Designing a minibinder against a lactose phosphotransferase system repressor

The starting design is a three-helix, 63-residue binder modelled against the lactose phosphotransferase system repressor from Ktedonobacterales.

Target: MLKEQRQQRILDMLHNEGSVLASELSEALVVSEDTIRRDLRDLFEAGLIQRVHGGALLRAPRMDYIKRQEEEIAQKDEIARAAARLVRSGQVIVMDGGTTTLQVARYLPRDLRATIVTNSPPIAVELSGHPTVEVVLLGGRLHKASQVTVGVETVEALRTYQADICMLGVCSLHLEVGICAPELDEVYVKRAMIANAAEVVALASAKKLNTASPFVVAPLREVTHLVTESSVPEEVLKDYRYLGITTIRGDLHTSNV

Starting binder: MDRWERIAENLKRRGEGALRRFLEIYKRRLEFFRGRMSPEDVERYERFIRRLEELYEEAKRRR

Predicted starting complex, target first:
């Protein structure tokens, strides 16, 4: 087996299983543990995994907002069409920043009468054209890489709301680690969103499932709904379901009204 | 207590009107999303709705 093929199989196992021990990889791939440890070192130095006791976790790639707008367009679209149907008139909805969450804003029903609270200037600008939602743009320091406001002002403002739904744009979800974020300032804002909402809806493409980032936001038991692309294998979704999360697949059909 | 139980307890405290409104939301949502959920997700959602129906009937009896 070629080194590149073996390393890709390691990444696939991490994606499907969440984490693996070096001994499990050695057995499954029929190579020495020394070979596995070298592979894990290579993958770690490439930024593709995180090391843990005796094994590894898959690491979510770090990408700023502008570049993410060009990625996974179809996946975000099908996720957003489904997620936009979770809301009802009369609700207070907290919308986290992110390129997927922006697509949710675009698909909100034109007759929706609700209050949208967001720390995302792009979402607020998008919703300025919506005829019947009220938009609250939370202030704070602009985090340019993610195009959201962050900091104590943002966190404190969130505490004034009793939201029905929080829609989280997640960088990574991991079965063992939880909801993760790449930046510490984002952690505190996301925690406040979770704390001040009844339902927590995670929006994640397949690439973000079973991946980790440096900072832990919250355990997965805080999530009520995972909306993901229709192509995610059932064996991946059942592990999230076992944790009490309702899994919803996106819809590829563009004519569904 | 998991988050679904916290939701149910919060609605119980808010009373009959909140329970009725949220039951309608959850029932309509299930109708729309049934085809995008696994059978196990549907069953869990139905159990949660039945739990809320029980709470709603309890709230009506106390009037």
């Amino acid at each position: 087996m070629l080194k590149e093929q073996r390393q890709q199989r390691i990444l696939d196992m991490l994606h499907n299983e969440g984490s693996v021990l070096a001994s499990e990889l050695s057995e499954a791939l029929v190579v020495s543990e020394d070979t596995i440890r070298r592979d894990l070192r290579d993958l770690f130095e490439a930024g593709l995994i995180q090391r843990v006791h005796g094994g590894a976790l898959l690491r979510a790639p770090r990408m700023d907002y502008i570049k993410r707008q060009e990625e996974e367009i179809a996946q975000k679209d099908e996720i957003a069409r489904a997620a936009a149907r979770l809301v009802r008139s009369g609700q207070v909805i907290v919308m986290d920043g992110g390129t997927t969450t922006l697509q949710v804003a675009r698909y909100l029903p034109r007759d929706l009468r609700a209050t949208i609270v967001t720390n995302s200037p792009p979402i607020a600008v998008e919703l300025s054209g919506h005829p019947t939602v009220e938009v609250v743009l939370l202030g704070g320091r602009l985090h340019k890489a993610s195009q959201v406001t962050v900091g104590v002002e943002t966190v404190e403002a969130l505490r004034t709301y009793q939201a029905d739904i929080c829609m989280l744009g997640v960088c990574s979800l991991h079965l063992e680690v939880g909801i993760c974020a790449p930046e510490l300032d984002e952690v505190y804002v996301k925690r406040a969103m979770i704390a001040n909402a009844a339902e927590v809806v995670a929006l994640a493409s397949a690439k973000k499932l079973n991946t980790a980032s440096p900072f832990v936001v919250a355990p997965l038991r805080e999530v009520t709904h995972l909306v993901t692309e229709s192509s995610v294998p059932e064996e991946v979704l059942k592990d999230y379901r076992y944790l009490g999360i309702t899994t919803i697949r996106g819809d590829l059909h563009t004519s569904n009204v | 207590m998991d988050r679904w139980e916290r939701i149910a307890e919060n609605l119980k405290r808010r009373g009959e009107g909140a329970l009725r409104r949220f039951l309608e939301i959850y029932k309509r949502r299930l109708e729309f999303f049934r085809g995008r959920m696994s059978p196990e997700d549907v069953e869990r959602y139905e159990r949660f709705i039945r739990r809320l129906e029980e709470l709603y009937e309890e709230a009506k009896r106390r009037r």

Residues numbered up to 63 below are the binder's, and all higher numbers are the target's. Helix 1 sits against Ala198, Glu222 and Thr224, helix 2 crosses Arg85, Leu86 and Glu199, and helix 3 lies along Arg241 to Thr247. All structures and effects on binding come from a prediction model's view of the interface, not from measurement. Each mutant is built on and compared with the reference, the best design so far.

1. Problem: In helix 1, Arg3 hydrogen-bonds to the backbone of Ile194, Ala197 and Ala198 and pairs with Glu222, while Trp4 rests on Thr224 and His225. In helix 2, Phe32 touches Arg85. What does p.Arg3His+p.Trp4Ile+p.Phe32Asn do? Solution: Computed binding goes down sharply, with no reliable placement. Histidine probably lacks arginine's reach and charge, though any of the changes could be responsible.

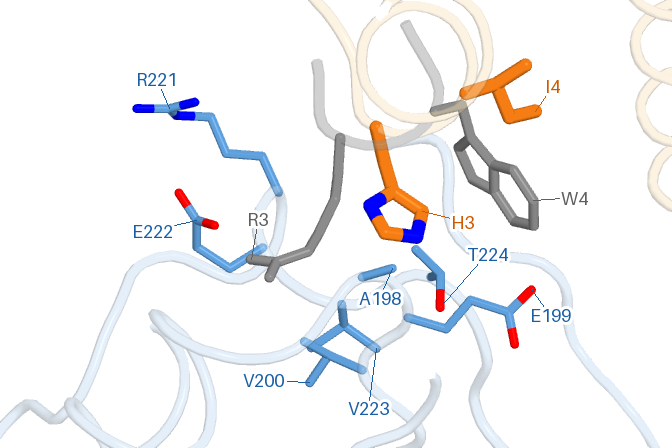
Superposed p.Arg3His+p.Trp4Ile near Ala198, Glu222 and Thr224, with old side chains gray, new ones orange and target residues blue. These views use one predicted model apiece and draw its polar contacts as dashes; the text counts only contacts that most of the models share.

2. Problem: Arg3 pairs with Glu222, Arg29 in helix 2 holds Leu86 and Glu199, and Glu40 in helix 3 touches Arg241. How does p.Arg3Asn+p.Arg29Lys+p.Glu40Asp fare? Solution: It is predicted to bind much more weakly, and its pose is uncertain. Every side chain shortens, so lost reach is plausible, as is the lost charge at position 3.

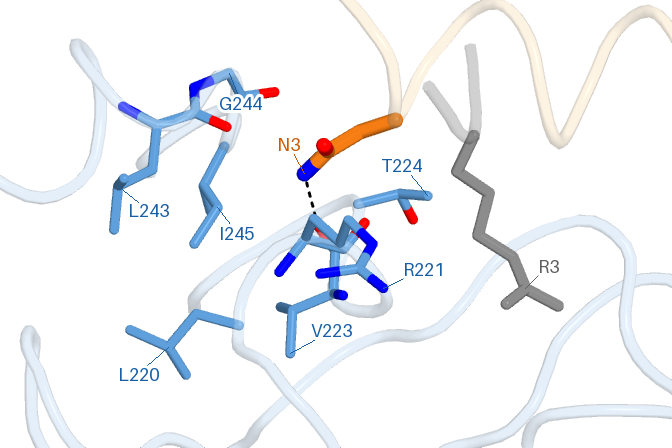
p.Arg3Asn with Arg221, Thr224 and Gly244.

3. Problem: Arg36, ending helix 2, bonds backbone to backbone with Arg249 and forms a salt bridge with Asp251. What follows from p.Arg36Gln? Solution: Computed binding goes up, and this mutant becomes the reference. Gln36 gives up the salt bridge but adds a hydrogen bond to the Arg249 backbone. A neutral amide may suit this strand better than a positive charge beside Arg249.

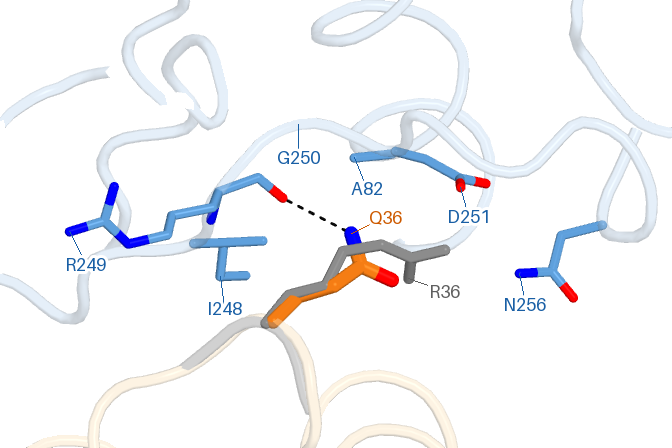
p.Arg36Gln with Arg249 and Asp251.

4. Problem: Trp4 lies on Thr224 and His225 and hydrogen-bonds to the Gly244 backbone. What happens with p.Trp4Thr? Solution: The mutant is predicted to bind more weakly. Thr4 makes no lasting contact, probably being too small to span the surface the indole covers.

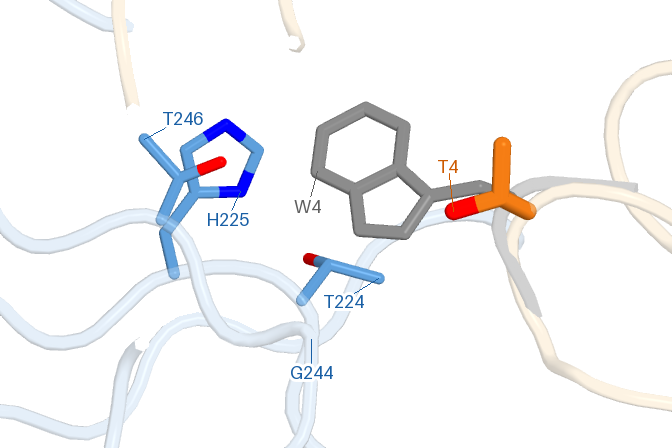
p.Trp4Thr with Thr224, His225 and Gly244.

5. Problem: Arg29 pairs with Glu199, loop residue Met37 grazes Thr246 to Ile248, and Arg44 in helix 3 bonds to the Arg241 and Gly244 backbone. What about p.Arg29Ile+p.Met37Pro+p.Arg44Gln? Solution: Computed binding falls steeply, leaving no dependable pose. Isoleucine cannot form the salt bridge and proline may distort the loop, but the effects are inseparable.

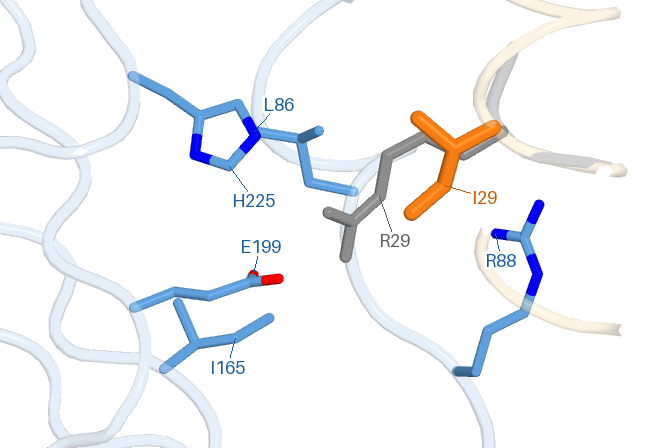
Superposed p.Arg29Ile near Leu86 and Glu199.

6. Problem: In helix 2, Phe22 brushes Asp164 and Phe33 nestles among Ala82, Arg85, Leu86 and Ile248, while Met37 skims the neighboring strand. Where does p.Phe22Gln+p.Phe33Glu+p.Met37Leu lead? Solution: Far weaker binding is predicted, without a trustworthy placement. A charge in Phe33's largely hydrophobic pocket is the likeliest cause.

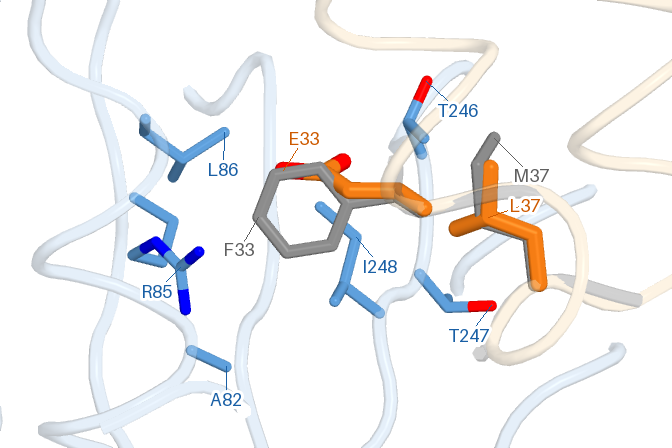
Superposed p.Phe33Glu+p.Met37Leu near Ala82, Leu86 and Ile248.

7. Problem: Arg6 in helix 1 pairs with Glu222, Phe32 touches Arg85, and Tyr45 in helix 3 hydrogen-bonds to His225. How does p.Arg6Glu+p.Phe32Tyr+p.Tyr45Phe compare? Solution: Computed binding drops heavily, and the model cannot settle on a pose. Glu6 would repel Glu222 and Phe45 lacks the bonding hydroxyl; either may contribute.

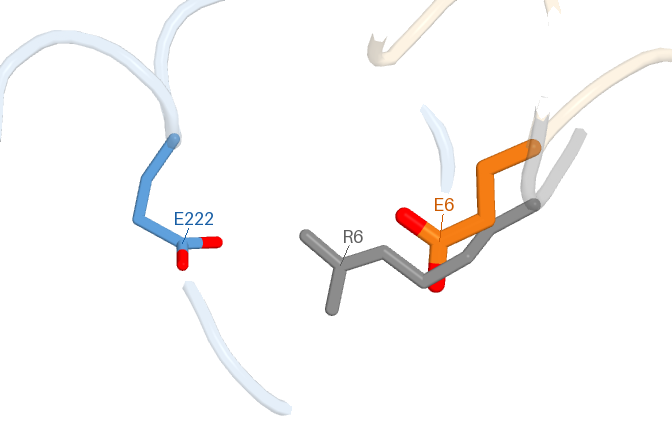
Superposed p.Arg6Glu near Glu222.

8. Problem: Arg3 engages Glu222 and the backbone around Ala197, Gln36 holds Arg249, and Arg44 bonds to Arg241 and Gly244. What does p.Arg3Lys+p.Gln36Asn+p.Arg44Met bring? Solution: Predicted binding is about the same, so the reference stays. Lys3 keeps the Ile194 and Ala197 bonds without the salt bridge, and Met44 only makes nonpolar contact. Asn36 adds bonds to Asn256 and the Asp251 backbone, and Phe32 reaches the target's tail. Gains and losses may cancel.

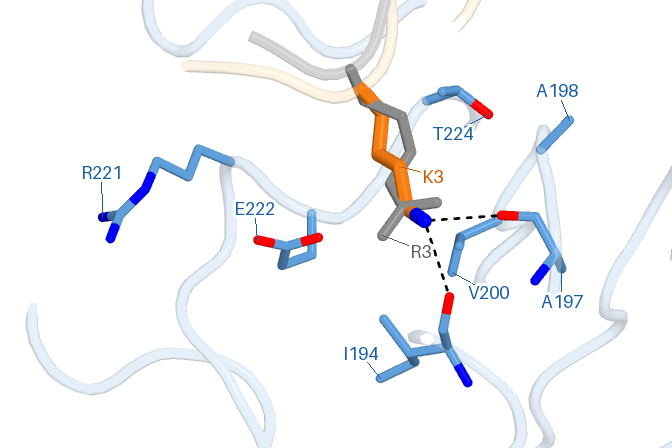
p.Arg3Lys with Ile194, Ala197 and Glu222.

9. Problem: Arg29 holds Leu86 and Glu199. In helix 3, Asp41 pairs with Arg241 and hydrogen-bonds to Thr247, and Arg44 meets Gly244. What is the effect of p.Arg29Pro+p.Asp41Leu+p.Arg44Trp? Solution: The mutant is predicted to bind far more weakly, with no credible pose. Proline may break helix 2, and leucine cannot replace Asp41's polar bonds.

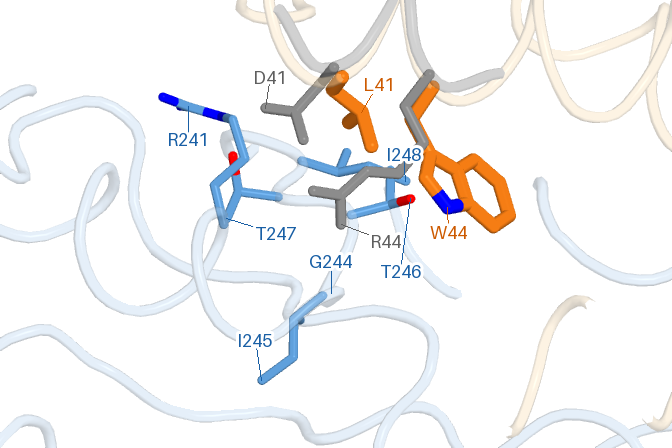
Superposed p.Asp41Leu+p.Arg44Trp near Arg241, Gly244 and Thr247.

10. Problem: Phe33 fills the pocket by Leu86, Gln36 bonds to Arg249, and Arg44 bonds to Arg241 and Gly244. How does p.Phe33Val+p.Gln36Tyr+p.Arg44Phe do? Solution: Computed binding goes down. Val33 retains only Arg85, which Phe32 now leaves, and Phe44 just grazes Thr246. Tyr36 hydrogen-bonds to Arg85 and Asp251, apparently too little to compensate.

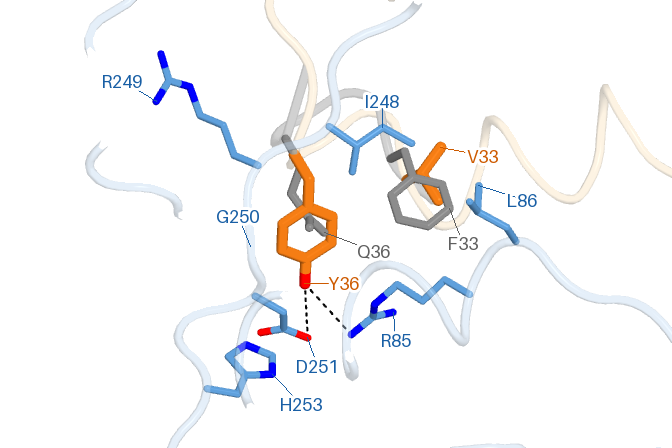
p.Gln36Tyr+p.Phe33Val with Arg85, Leu86 and Asp251.

11. Problem: Asp2, near the binder's N-terminus, has no stable contact, Phe22 brushes Asp164, and Gln36 holds Arg249. What results from p.Asp2Thr+p.Phe22Tyr+p.Gln36Asn? Solution: This mutant is predicted to bind more tightly and becomes the reference. Thr2 stays free, Tyr22 hydrogen-bonds to Asp164, and Asn36 adds bonds to Asn256 and the Asp251 backbone. Phe32 gains Asn256 and Val257, and Arg44 the Ile245 backbone. The shorter amide may help gather the target's tail, but no change earns sole credit.

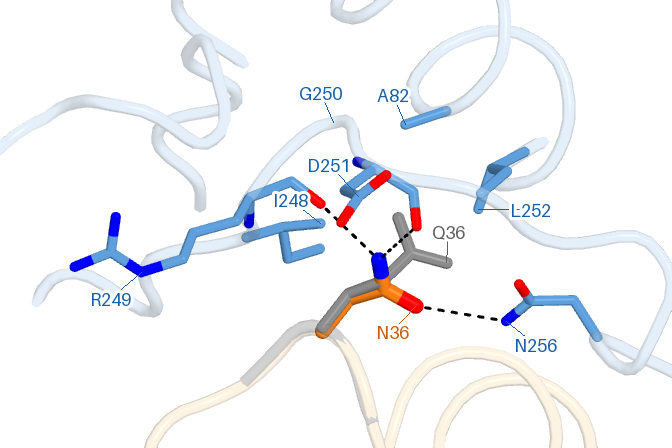
p.Gln36Asn with Arg249, Asp251 and Asn256.

12. Problem: Tyr22 hydrogen-bonds to Asp164. What does p.Tyr22His do? Solution: Computed binding holds roughly level, and the reference is kept. His22 makes only glancing contact with Asp164, suggesting that the hydrogen bond contributes little.

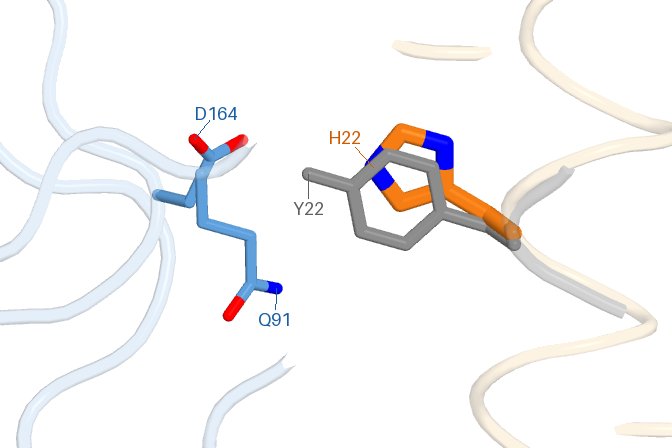
p.Tyr22His with Gln91 and Asp164.

13. Problem: Leu30 in helix 2 has no regular target partner, Asn36 bonds to Arg249, Asp251 and Asn256, and Asp41 holds Arg241 and Thr247. What comes of p.Leu30Phe+p.Asn36Glu+p.Asp41Glu? Solution: Much weaker binding is predicted, and the placement becomes unreliable. Glu36 may repel Asp251, Glu41 may overshoot its partners, or Phe30 may crowd the binder's core.

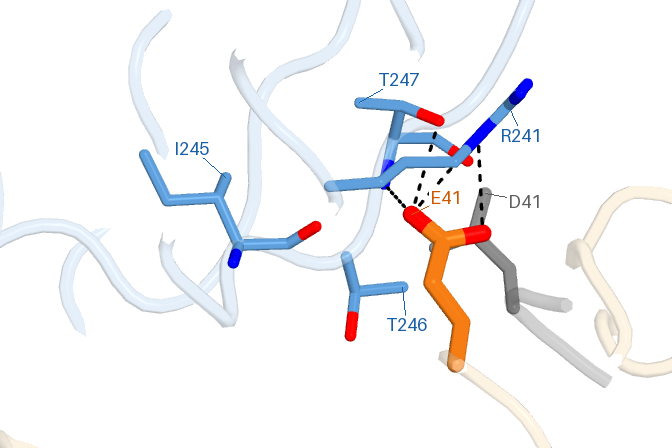
p.Asp41Glu with Arg241 and Thr247.

14. Problem: Met37 lightly touches Thr246 to Ile248. How does p.Met37Leu fare alone? Solution: Predicted binding is essentially unchanged, and Met37 stays. Leu37 settles against Ile248 while Asp41 loses some contact with Thr247, perhaps an even trade. This points to the other changes in mutant 6.

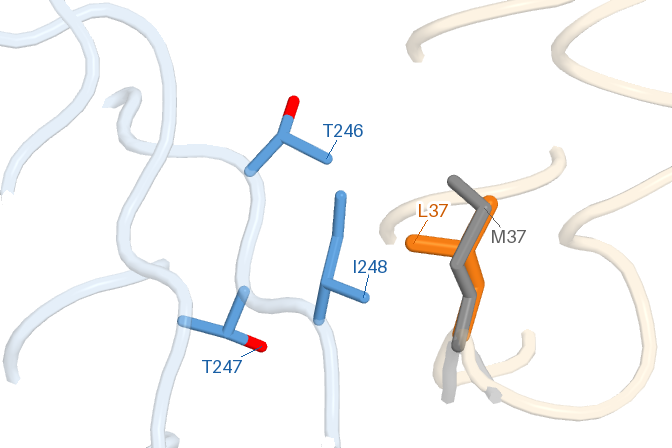
p.Met37Leu with Thr247 and Ile248.

15. Problem: Phe33 contacts Ala82, Arg85, Leu86 and Ile248. What happens with p.Phe33Leu? Solution: Computed binding hardly moves, so the reference stands. Leu33 keeps Arg85 and Leu86. Elsewhere, Arg21 gains the Gly90 backbone, Arg29 loses a bond to His225, and Phe32 releases Asn256. A sizeable hydrophobic side chain seems sufficient, even without a ring.

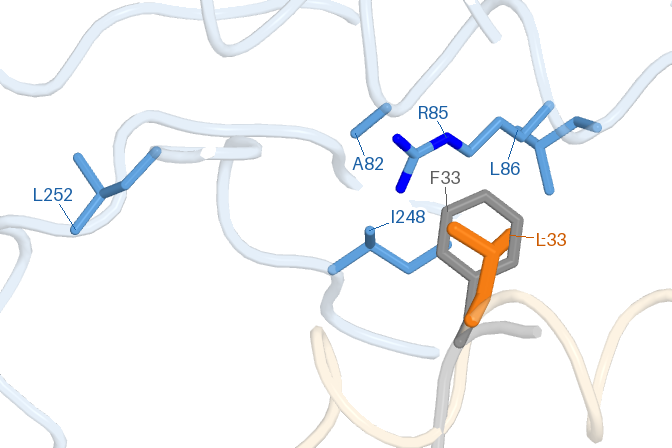
p.Phe33Leu with Arg85, Leu86 and Ile248.

16. Problem: Arg29 engages Leu86, Glu199 and His225, Phe33 occupies its pocket, and loop residue Ser38 hydrogen-bonds to Arg241. What about p.Arg29Tyr+p.Phe33Leu+p.Ser38Gly? Solution: Computed binding goes down a long way. Tyr29 keeps only Leu86, Gly38 loses Arg241, and Phe32 leaves Asn256 and Val257. Leu33 fills the pocket and is tolerated alone, so the lost polar contacts at 29 and 38 are the likelier cause.

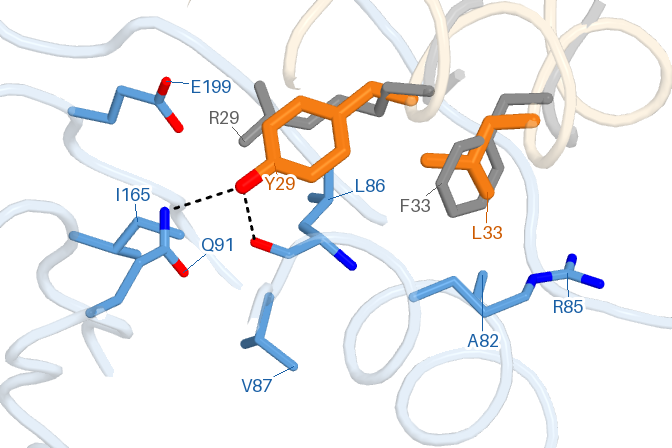
p.Arg29Tyr+p.Phe33Leu with Arg85, Leu86 and Glu199.

17. Problem: Arg3 holds Glu222 and the backbone around Ala197, Phe33 sits by Leu86, and Met37 skims Ile248. Where does p.Arg3Val+p.Phe33Arg+p.Met37Leu lead? Solution: It is predicted to bind far more weakly, in a different pose. Val3 lands on Arg88, Arg33 grazes Gly90 and Val92, and Leu37 comes away. Swapping charged and hydrophobic character at 3 and 33 probably undoes both anchors.

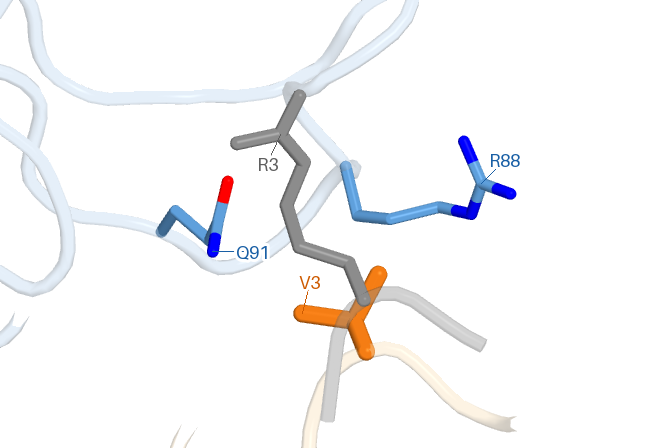
Superposed p.Arg3Val near Arg88 and Gln91.

The best design overall is mutant 11, which differs from the start by p.Asp2Thr+p.Phe22Tyr+p.Arg36Asn. It is predicted to bind far more tightly, with a confidently modelled interface.

Final binder: MTRWERIAENLKRRGEGALRRYLEIYKRRLEFFRGNMSPEDVERYERFIRRLEELYEEAKRRR

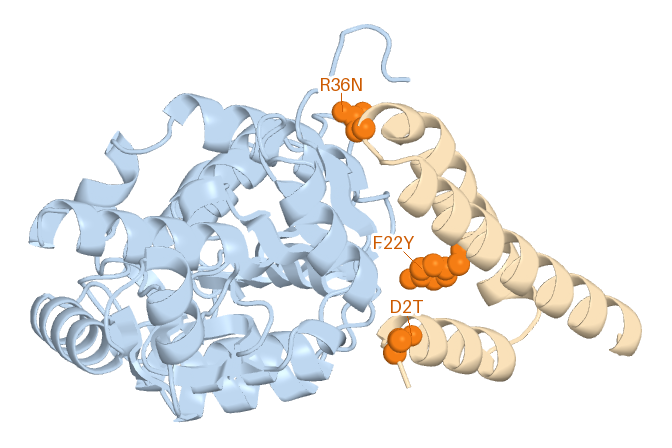
The final complex, target pale blue and binder pale orange, with side chains that differ from the start as orange spheres.

The predictions favor a long, positive side chain at binder position 3 for the backbone around Ala197, a large ring at 4 over Thr224 and His225, and phenylalanine or leucine at 33 beside Leu86. At 36 they favor a neutral amide against the Arg249 backbone. They also support keeping Arg6 for Glu222, Arg29 for Glu199, Ser38 and Asp41 for Arg241, and Tyr45 for His225, although these are only changed in combination. Positions 22 and 37 tolerate conservative swaps. The predictions weigh against shrinking position 4 and, less certainly, against short uncharged residues at 3, any charge at 33, and acids facing Glu222 or Asp251.